# Mutations in a minibinder against a bacterial phasin domain-containing protein

The target was a bacterial phasin domain-containing protein, or possibly one domain of it.

Target sequence: MNIEQHMAAATRIERSLQKCTVQDWEMKIEGAMLAGTHWLNATLHRMGVTQPAADVFHSYLLTVNEYRRLCVAADETVRALSEIEDLRPPFVRGNWQGAQAAADRALALLSAIRVKVTQAG

Starting minibinder sequence: GLSKEAIEEIQAEALKILPALRELRAEDLSIEEMKETLRSIIKRMAAIGVFKDPEDAEKLREIADRIETEKEVDKLIYTLRQYVVDFKENFPNR

Structure prediction before any mutation:
């Protein structure tokens, strides 16, 4: 997926997230992860770190060397996305306390990713 | 049976495992430093009761001790993450 397709998809998902309520913590976390993944891929393609044929998914599936290499290129974005991804096991698949605060954190991290990626362009 | 307070304490400790695994991956550590960190994480997971079968903690420590390659580190990190995922399945709604 090329840069423009990624940015358009992230923007559409963020627009949908604006309609979520306090009860939609699962959707907020899932949507933040999905939109954040699109923002990450847009910036990696723009920097020439990855090609449109080689999108990154689920940072926790990357090897340590791959993860560190992406952190060198886009440190703040990769770390923020990784944090969003780690909210899913306890608060989307589980029912741990603090799911609403976790969703608020996920949206704050997504906003930081968007600002970082769009400032570069 | 566990009290609400005990469950909250266990969950708070379990929540610290995922950031520890993230930081392990992000830091510029040698394989030996990553093994030491993984042994410490396994010990923490055992102490809070993440492992249903106590033999799992011993097997995972043996795997950590025998790590020689980065690929083996990657596999153990993913395995430990899955134990945290399964651990949440042991705390039904309150």

All structures and effects on binding were computed, and none was tested by experiment.

(1) The first variant combined Arg25Lys, Asp74Ser and Arg81Ile and came out behind the starting design in the prediction. Binder Arg25 had hydrogen-bonded to the target backbone at Ser59 and Leu62, and binder Asp74 to that of target Val64. Binder Arg81 had rested against target Tyr60 and formed a salt bridge with target Asp86. The shorter replacements may have failed to preserve these polar interactions, but the variant could not be placed reliably on the target. The starting design was retained.

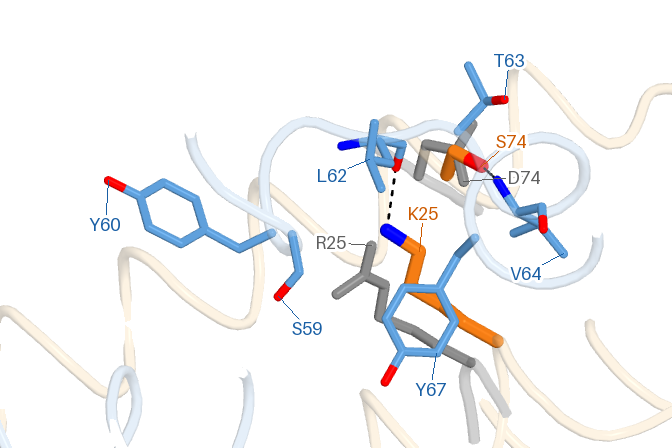
Arg25Lys and Asp74Ser, with old side chains in gray, new ones in orange, and target Ser59, Tyr60, Leu62, Thr63, Val64 and Tyr67 in blue. These views use one predicted model apiece and draw its polar contacts as dashes; only those that persist from model to model count as bonds in the text.

(2) With Tyr78Phe, in binder helix 4, the modelled interface improved. The tyrosine had lain against target Leu61, whereas the phenylalanine only grazed it, and farther along the helix binder Phe87 gained contact with target Trp96. Removing a hydroxyl may have suited the nonpolar surroundings of the leucine, although the lighter local contact did not itself explain the gain. The mutation was carried forward.

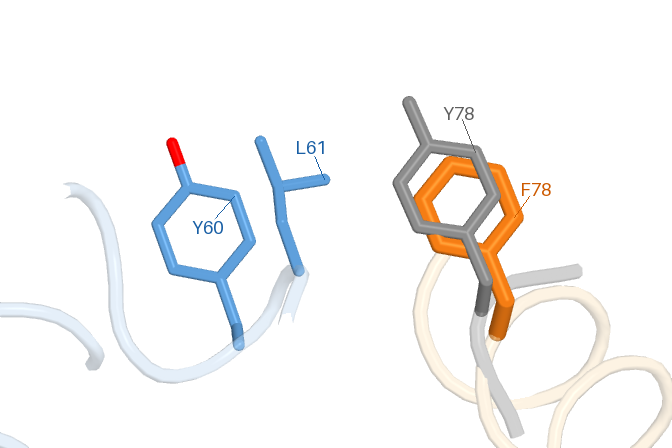
Tyr78Phe beside target Tyr60 and Leu61.

(3) Thr37Ser, Ser40Asn and Pro92Leu together left the prediction essentially unchanged. Binder positions 37 and 40 lay in helix 2 and position 92 in a loop, and none engaged the target consistently before or after mutation. Elsewhere, binder Ala14 lost contact with target Trp96 and binder Lys88 with target Gly94, at no evident net cost. The mutations were not kept.

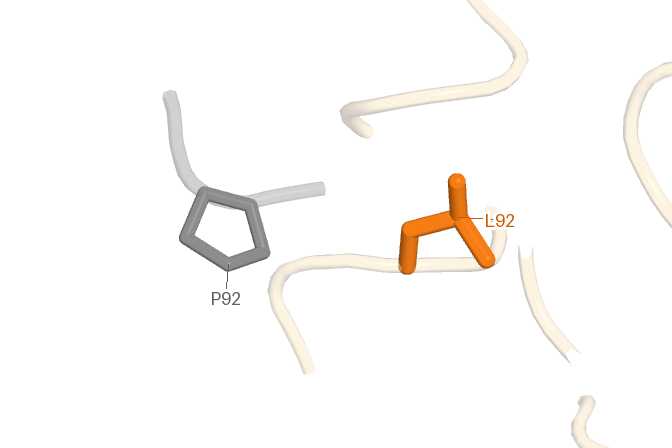
Pro92Leu, with the old binder superimposed on the new pose and no target residue near enough to be drawn.

(4) Arg25Trp, near the end of binder helix 1, produced a large predicted loss. The arginine had contacted target Tyr60 and Tyr67 while hydrogen-bonding to the target backbone at Ser59 and Leu62. No dependable binding arrangement emerged for the tryptophan variant, possibly because a rigid, bulky ring fitted poorly where a flexible chain had lain. The Tyr78Phe variant remained the best design so far.

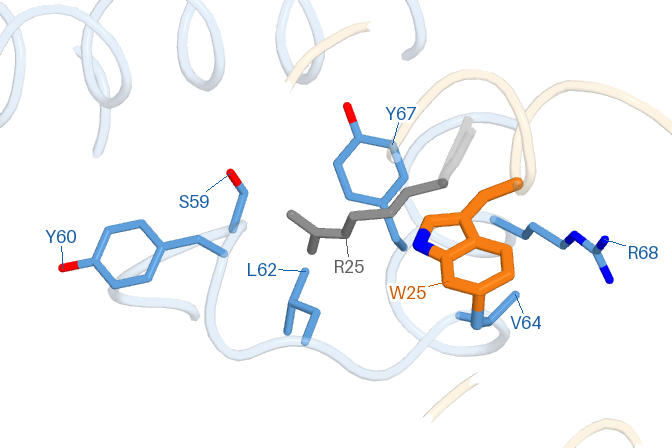
Arg25Trp among target Ser59, Tyr60, Leu62, Val64, Tyr67 and Arg68.

(5) A variant carrying Asp28His, Glu70Ala and Phe87Met scored below the best design so far. Binder Asp28, in a loop, had only brushed target Arg68. In helix 4, binder Glu70 had hydrogen-bonded to target Asn65, and binder Phe87 had met target Trp96. Shortening the glutamate or removing the aromatic ring could have mattered, but the variant's placement was uncertain and the effects could not be separated. It was set aside.

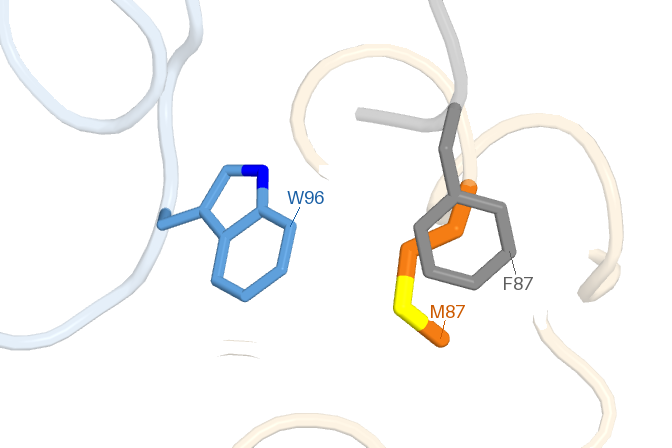
Phe87Met beside target Trp96.

(6) Arg25Met, Glu27Lys and Lys43Arg together gave a predicted gain. Binder Met25 gave up the arginine's hydrogen bonds to target Ser59 and Leu62 and lay against target Val64 and Tyr67, plausible partners for a flexible nonpolar chain. The backbones of binder Met25 and the loop residue Lys27 hydrogen-bonded to target Arg68, while position 43 in helix 2 still made no lasting contact. Binder Arg22 left target Glu83 for target Ser59, Tyr60 and Glu85, and binder Ala14 and Phe87 lost contact with target Trp96. No single mutation could be credited, and all three were carried forward.

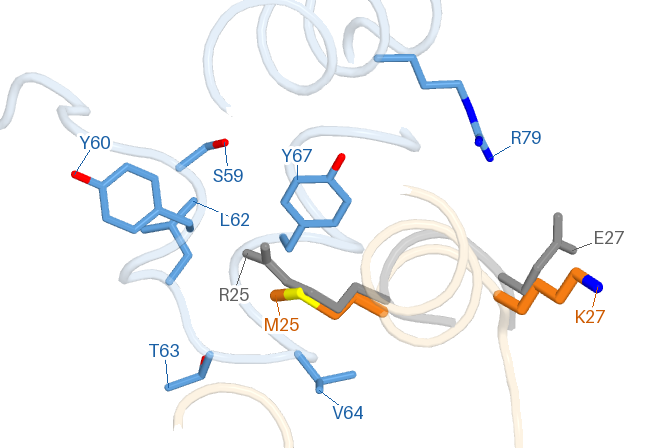
Arg25Met and Glu27Lys with target Ser59, Tyr60, Leu62, Thr63, Val64, Tyr67 and Arg79.

(7) On the reversion Met25Arg, predicted affinity fell sharply. The methionine had lain against target Val64 and Tyr67, and the arginine variant could not be positioned with confidence. This isolated the value of methionine in the current background. Because arginine had been accommodated earlier, its effect probably depended on other residues, perhaps including the positive charge of nearby binder Lys27. Met25 was retained.

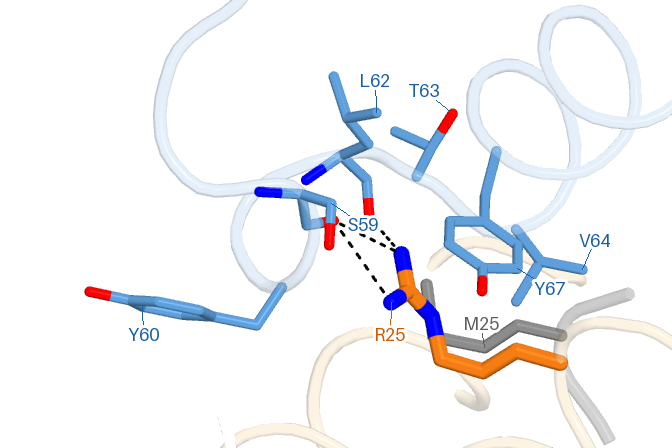
Met25Arg with target Ser59, Tyr60, Leu62, Thr63, Val64 and Tyr67.

(8) The loop mutations Lys27Glu, Leu29Tyr and Asn93Ser made the modelled interface deteriorate greatly. Binder Lys27 had hydrogen-bonded to target Arg68 through its backbone, binder Leu29 had skimmed the same residue, and binder Asn93 had lightly touched target Asn95, Trp96 and Gln97. These backbone and marginal contacts did not readily explain so large a loss, and the variant yielded no reliable complex for comparison. It was discarded.

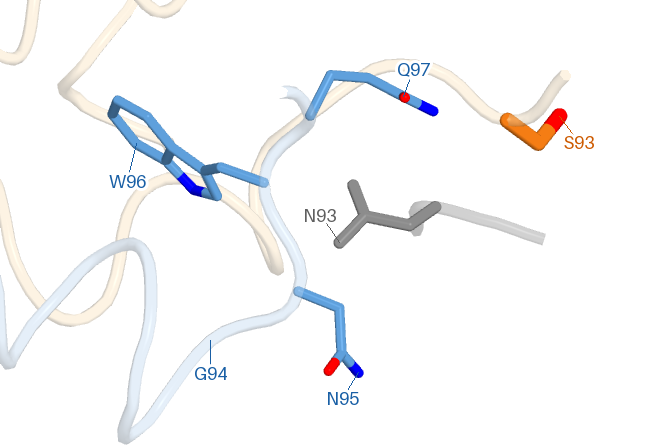
Asn93Ser near target Gly94, Asn95, Trp96 and Gln97, with the variant superimposed on the earlier design's pose.

(9) Leu24Asn, in binder helix 1, came out far behind in the prediction. Both residues made only glancing contact with target Arg68, and the other change, a separation of the like charges of binder Lys88 and target Arg93, would not ordinarily be harmful. The contacts therefore did not explain the result. Asparagine, being polar and a poorer helix former, may have disturbed the binder's own structure. Leu24 was kept.

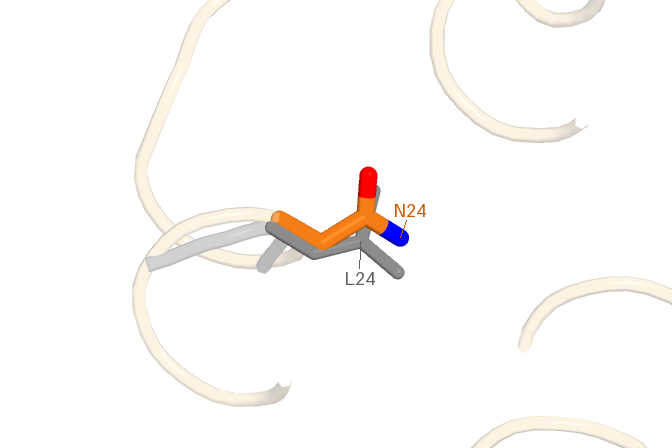
Leu24Asn, with no target residue close enough to be shown.

(10) Combining Leu15Thr, Ala26Phe and Asn93Gln led to a large predicted loss. In helix 1, binder Leu15 had covered target Pro90 and Trp96, and binder Ala26 had sat against target Tyr67. Binder Asn93 had been peripheral. Threonine offers less nonpolar surface than leucine, and phenylalanine may have crowded the tyrosine, but neither idea could be checked without a trustworthy model of the complex. None of the mutations was adopted.

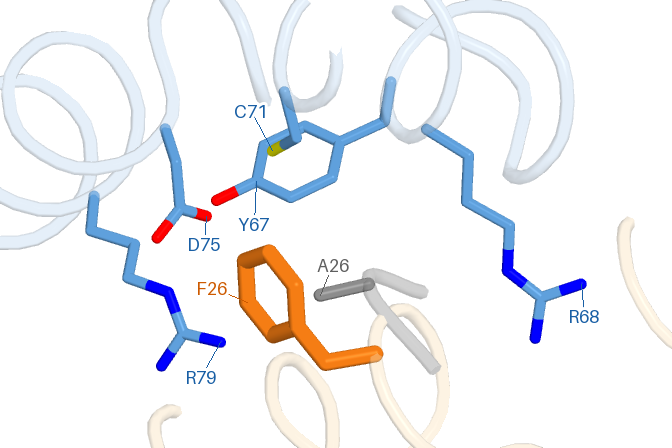
Ala26Phe with target Tyr67, Arg68, Cys71, Asp75 and Arg79.

(11) With Leu18Phe, Glu70Leu and Val85Gln, predicted affinity rose substantially. Binder position 70 exchanged a hydrogen bond to target Asn65 for nonpolar contact with target Val64, possibly extending the patch covered by binder Met25. Like their predecessors, binder Phe18 met target Asp86 and binder Gln85 met target Pro89. Late in helix 4, binder Lys88 gained contact with target Pro90, and binder Glu89 with target Pro89 and Arg93. Meanwhile, binder Leu15 lost contact with target Pro90, and binder Arg22 with target Ser59 and Tyr60. The gain belonged to the three mutations jointly, and this variant became the best design so far.

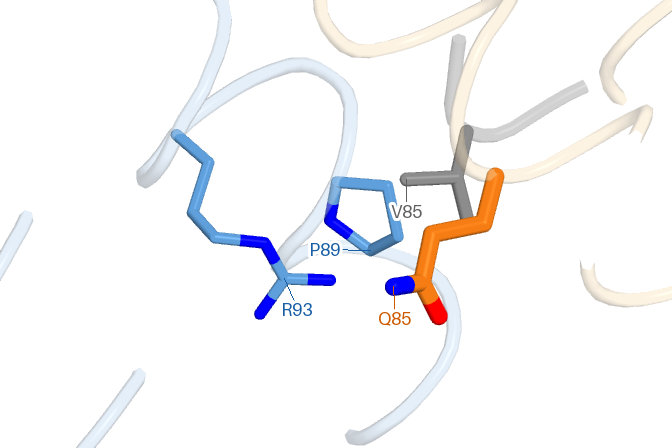
Val85Gln beside target Pro89 and Arg93.

(12) The variant with Gln11Val, Met34Gln and Glu89Leu scored far below the best design so far. Binder Gln11 in helix 1 had rested on target Trp96, and binder Met34 in helix 2 had just reached target Val64 and Arg68. Binder Glu89 had formed a salt bridge with target Arg93, which leucine could not reproduce. Losing that charge pair was one plausible cause, although the new binding mode was unresolved. The variant was dropped.

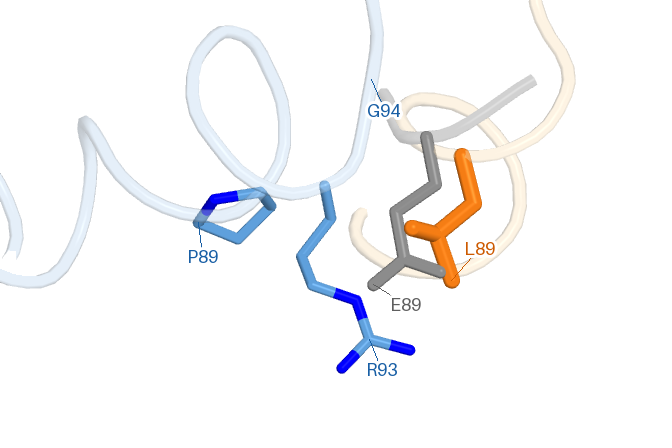
Glu89Leu with target Pro89, Arg93 and Gly94.

(13) Met25Arg, Ala26Ser and Lys88Met came out about level with the best design so far in the prediction. Binder Arg25 kept the contacts with target Val64, Tyr67 and Arg68 and regained hydrogen bonds to the target backbone at Ser59 and Leu62. Binder Ser26 stayed against target Tyr67 and added a hydrogen bond to target Arg79. Binder Met88 reproduced the lysine's contacts with target Pro89, Pro90 and Trp96, suggesting that these needed no charge. The added hydrogen bonds brought no net advantage, and the mutations were not carried forward.

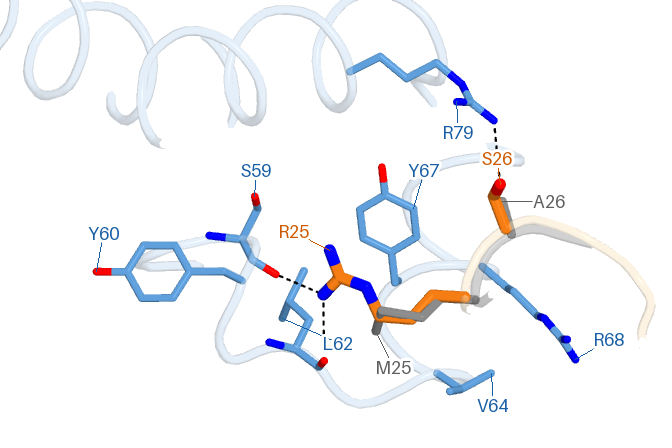
Met25Arg and Ala26Ser with target Ser59, Tyr60, Leu62, Val64, Tyr67, Arg68 and Arg79.

(14) After Glu23Ala, Arg81Met and Glu89Asn, the modelled interface deteriorated severely. Binder Ala23 lost the glutamate's salt bridge to target Arg79, and binder Met81 kept only slight contact with target Tyr60. Binder Asn89 still touched target Arg93, but without the salt bridge or the contact with target Pro89. New polar interactions of binder Arg22 with target Ser59, Ser82 and Glu85 did not compensate. The result was consistent with a preference for acidic partners at these target arginines, and the variant was rejected.

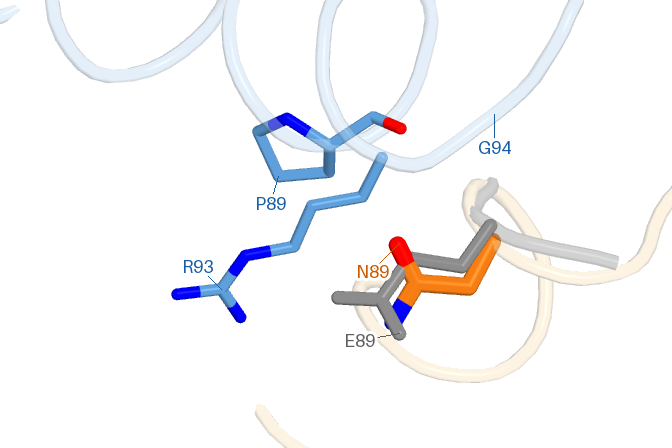
Glu89Asn with target Pro89, Arg93 and Gly94.

(15) Phe18Leu, Met25Arg and Lys88Met produced no appreciable change in predicted affinity. Binder Leu18 contacted target Pro89 as well as Asp86, binder Arg25 again hydrogen-bonded to the target backbone, and binder Met88 preserved the lysine's contacts. Binder Ala14 gained contact with target Trp96, and binder Leu15 with target Pro90 and Phe91. Conversely, binder Arg22 and Ala26 lost contact with target Tyr67, and binder Leu70 with target Val64. Gains at one end of the site may have offset losses at the other. The mutations were not kept.

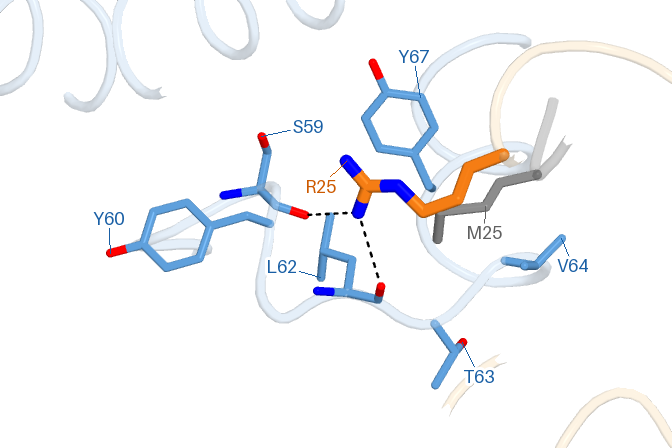
Met25Arg among target Ser59, Tyr60, Leu62, Thr63, Val64 and Tyr67.

(16) Arg22Gln, Arg81Ser and Asn93Thr together gave a large predicted loss. Binder Arg22 had lain along target Tyr67 and Ser82 and formed a salt bridge with target Asp86. Binder Arg81 had contacted target Tyr60, while binder Asn93 had scarcely reached target Asn95. Replacing both arginines probably cost surface contact and charge complementarity, though the variant's position on the target remained undetermined. It was not adopted.

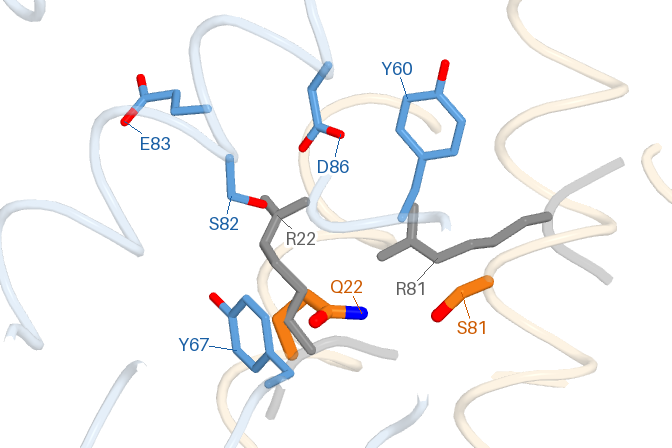
Arg22Gln and Arg81Ser with target Tyr60, Tyr67, Ser82, Glu83 and Asp86.

The best design overall was variant 11, which carried Leu18Phe, Arg25Met, Glu27Lys, Lys43Arg, Glu70Leu, Tyr78Phe and Val85Gln. It came out far ahead of the starting design in the prediction, and its interface was modelled with confidence.

Final minibinder sequence: GLSKEAIEEIQAEALKIFPALRELMAKDLSIEEMKETLRSIIRRMAAIGVFKDPEDAEKLREIADRIETLKEVDKLIFTLRQYVQDFKENFPNR

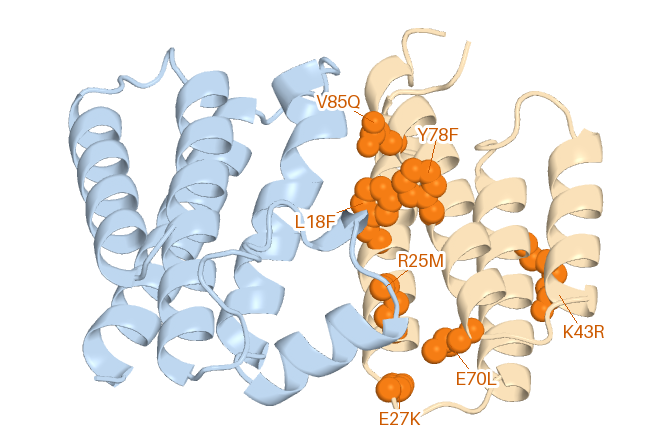
The final complex, with the target in pale blue, the binder in pale orange and side chains that differ from the start as orange spheres.

Overall, the predictions favored a binder whose helices 1 and 4 covered two largely nonpolar target patches. At target Val64 and Tyr67, they favored flexible methionine at binder position 25, a small residue at 26 and leucine at 70, with binder backbone hydrogen bonds to target Arg68. Arginine at 25 depended on context: it was strongly disfavored as a lone reversion but tolerated in later combinations. At target Pro89, Pro90 and Trp96, contact came from binder Gln11, Leu15, Gln85 and a long chain at 88, either lysine or methionine.

Around these patches, the favored design paired binder Arg22 with target Asp86, binder Glu23 with target Arg79 and binder Glu89 with target Arg93. It also placed binder Arg81 against target Tyr60 and a large nonpolar residue at binder position 18 against target Asp86. The predictions argued against neutralizing these charged binder residues, although that evidence came only from combined mutations. Single mutations gave more direct grounds for avoiding tryptophan at binder position 25 and asparagine in place of binder Leu24.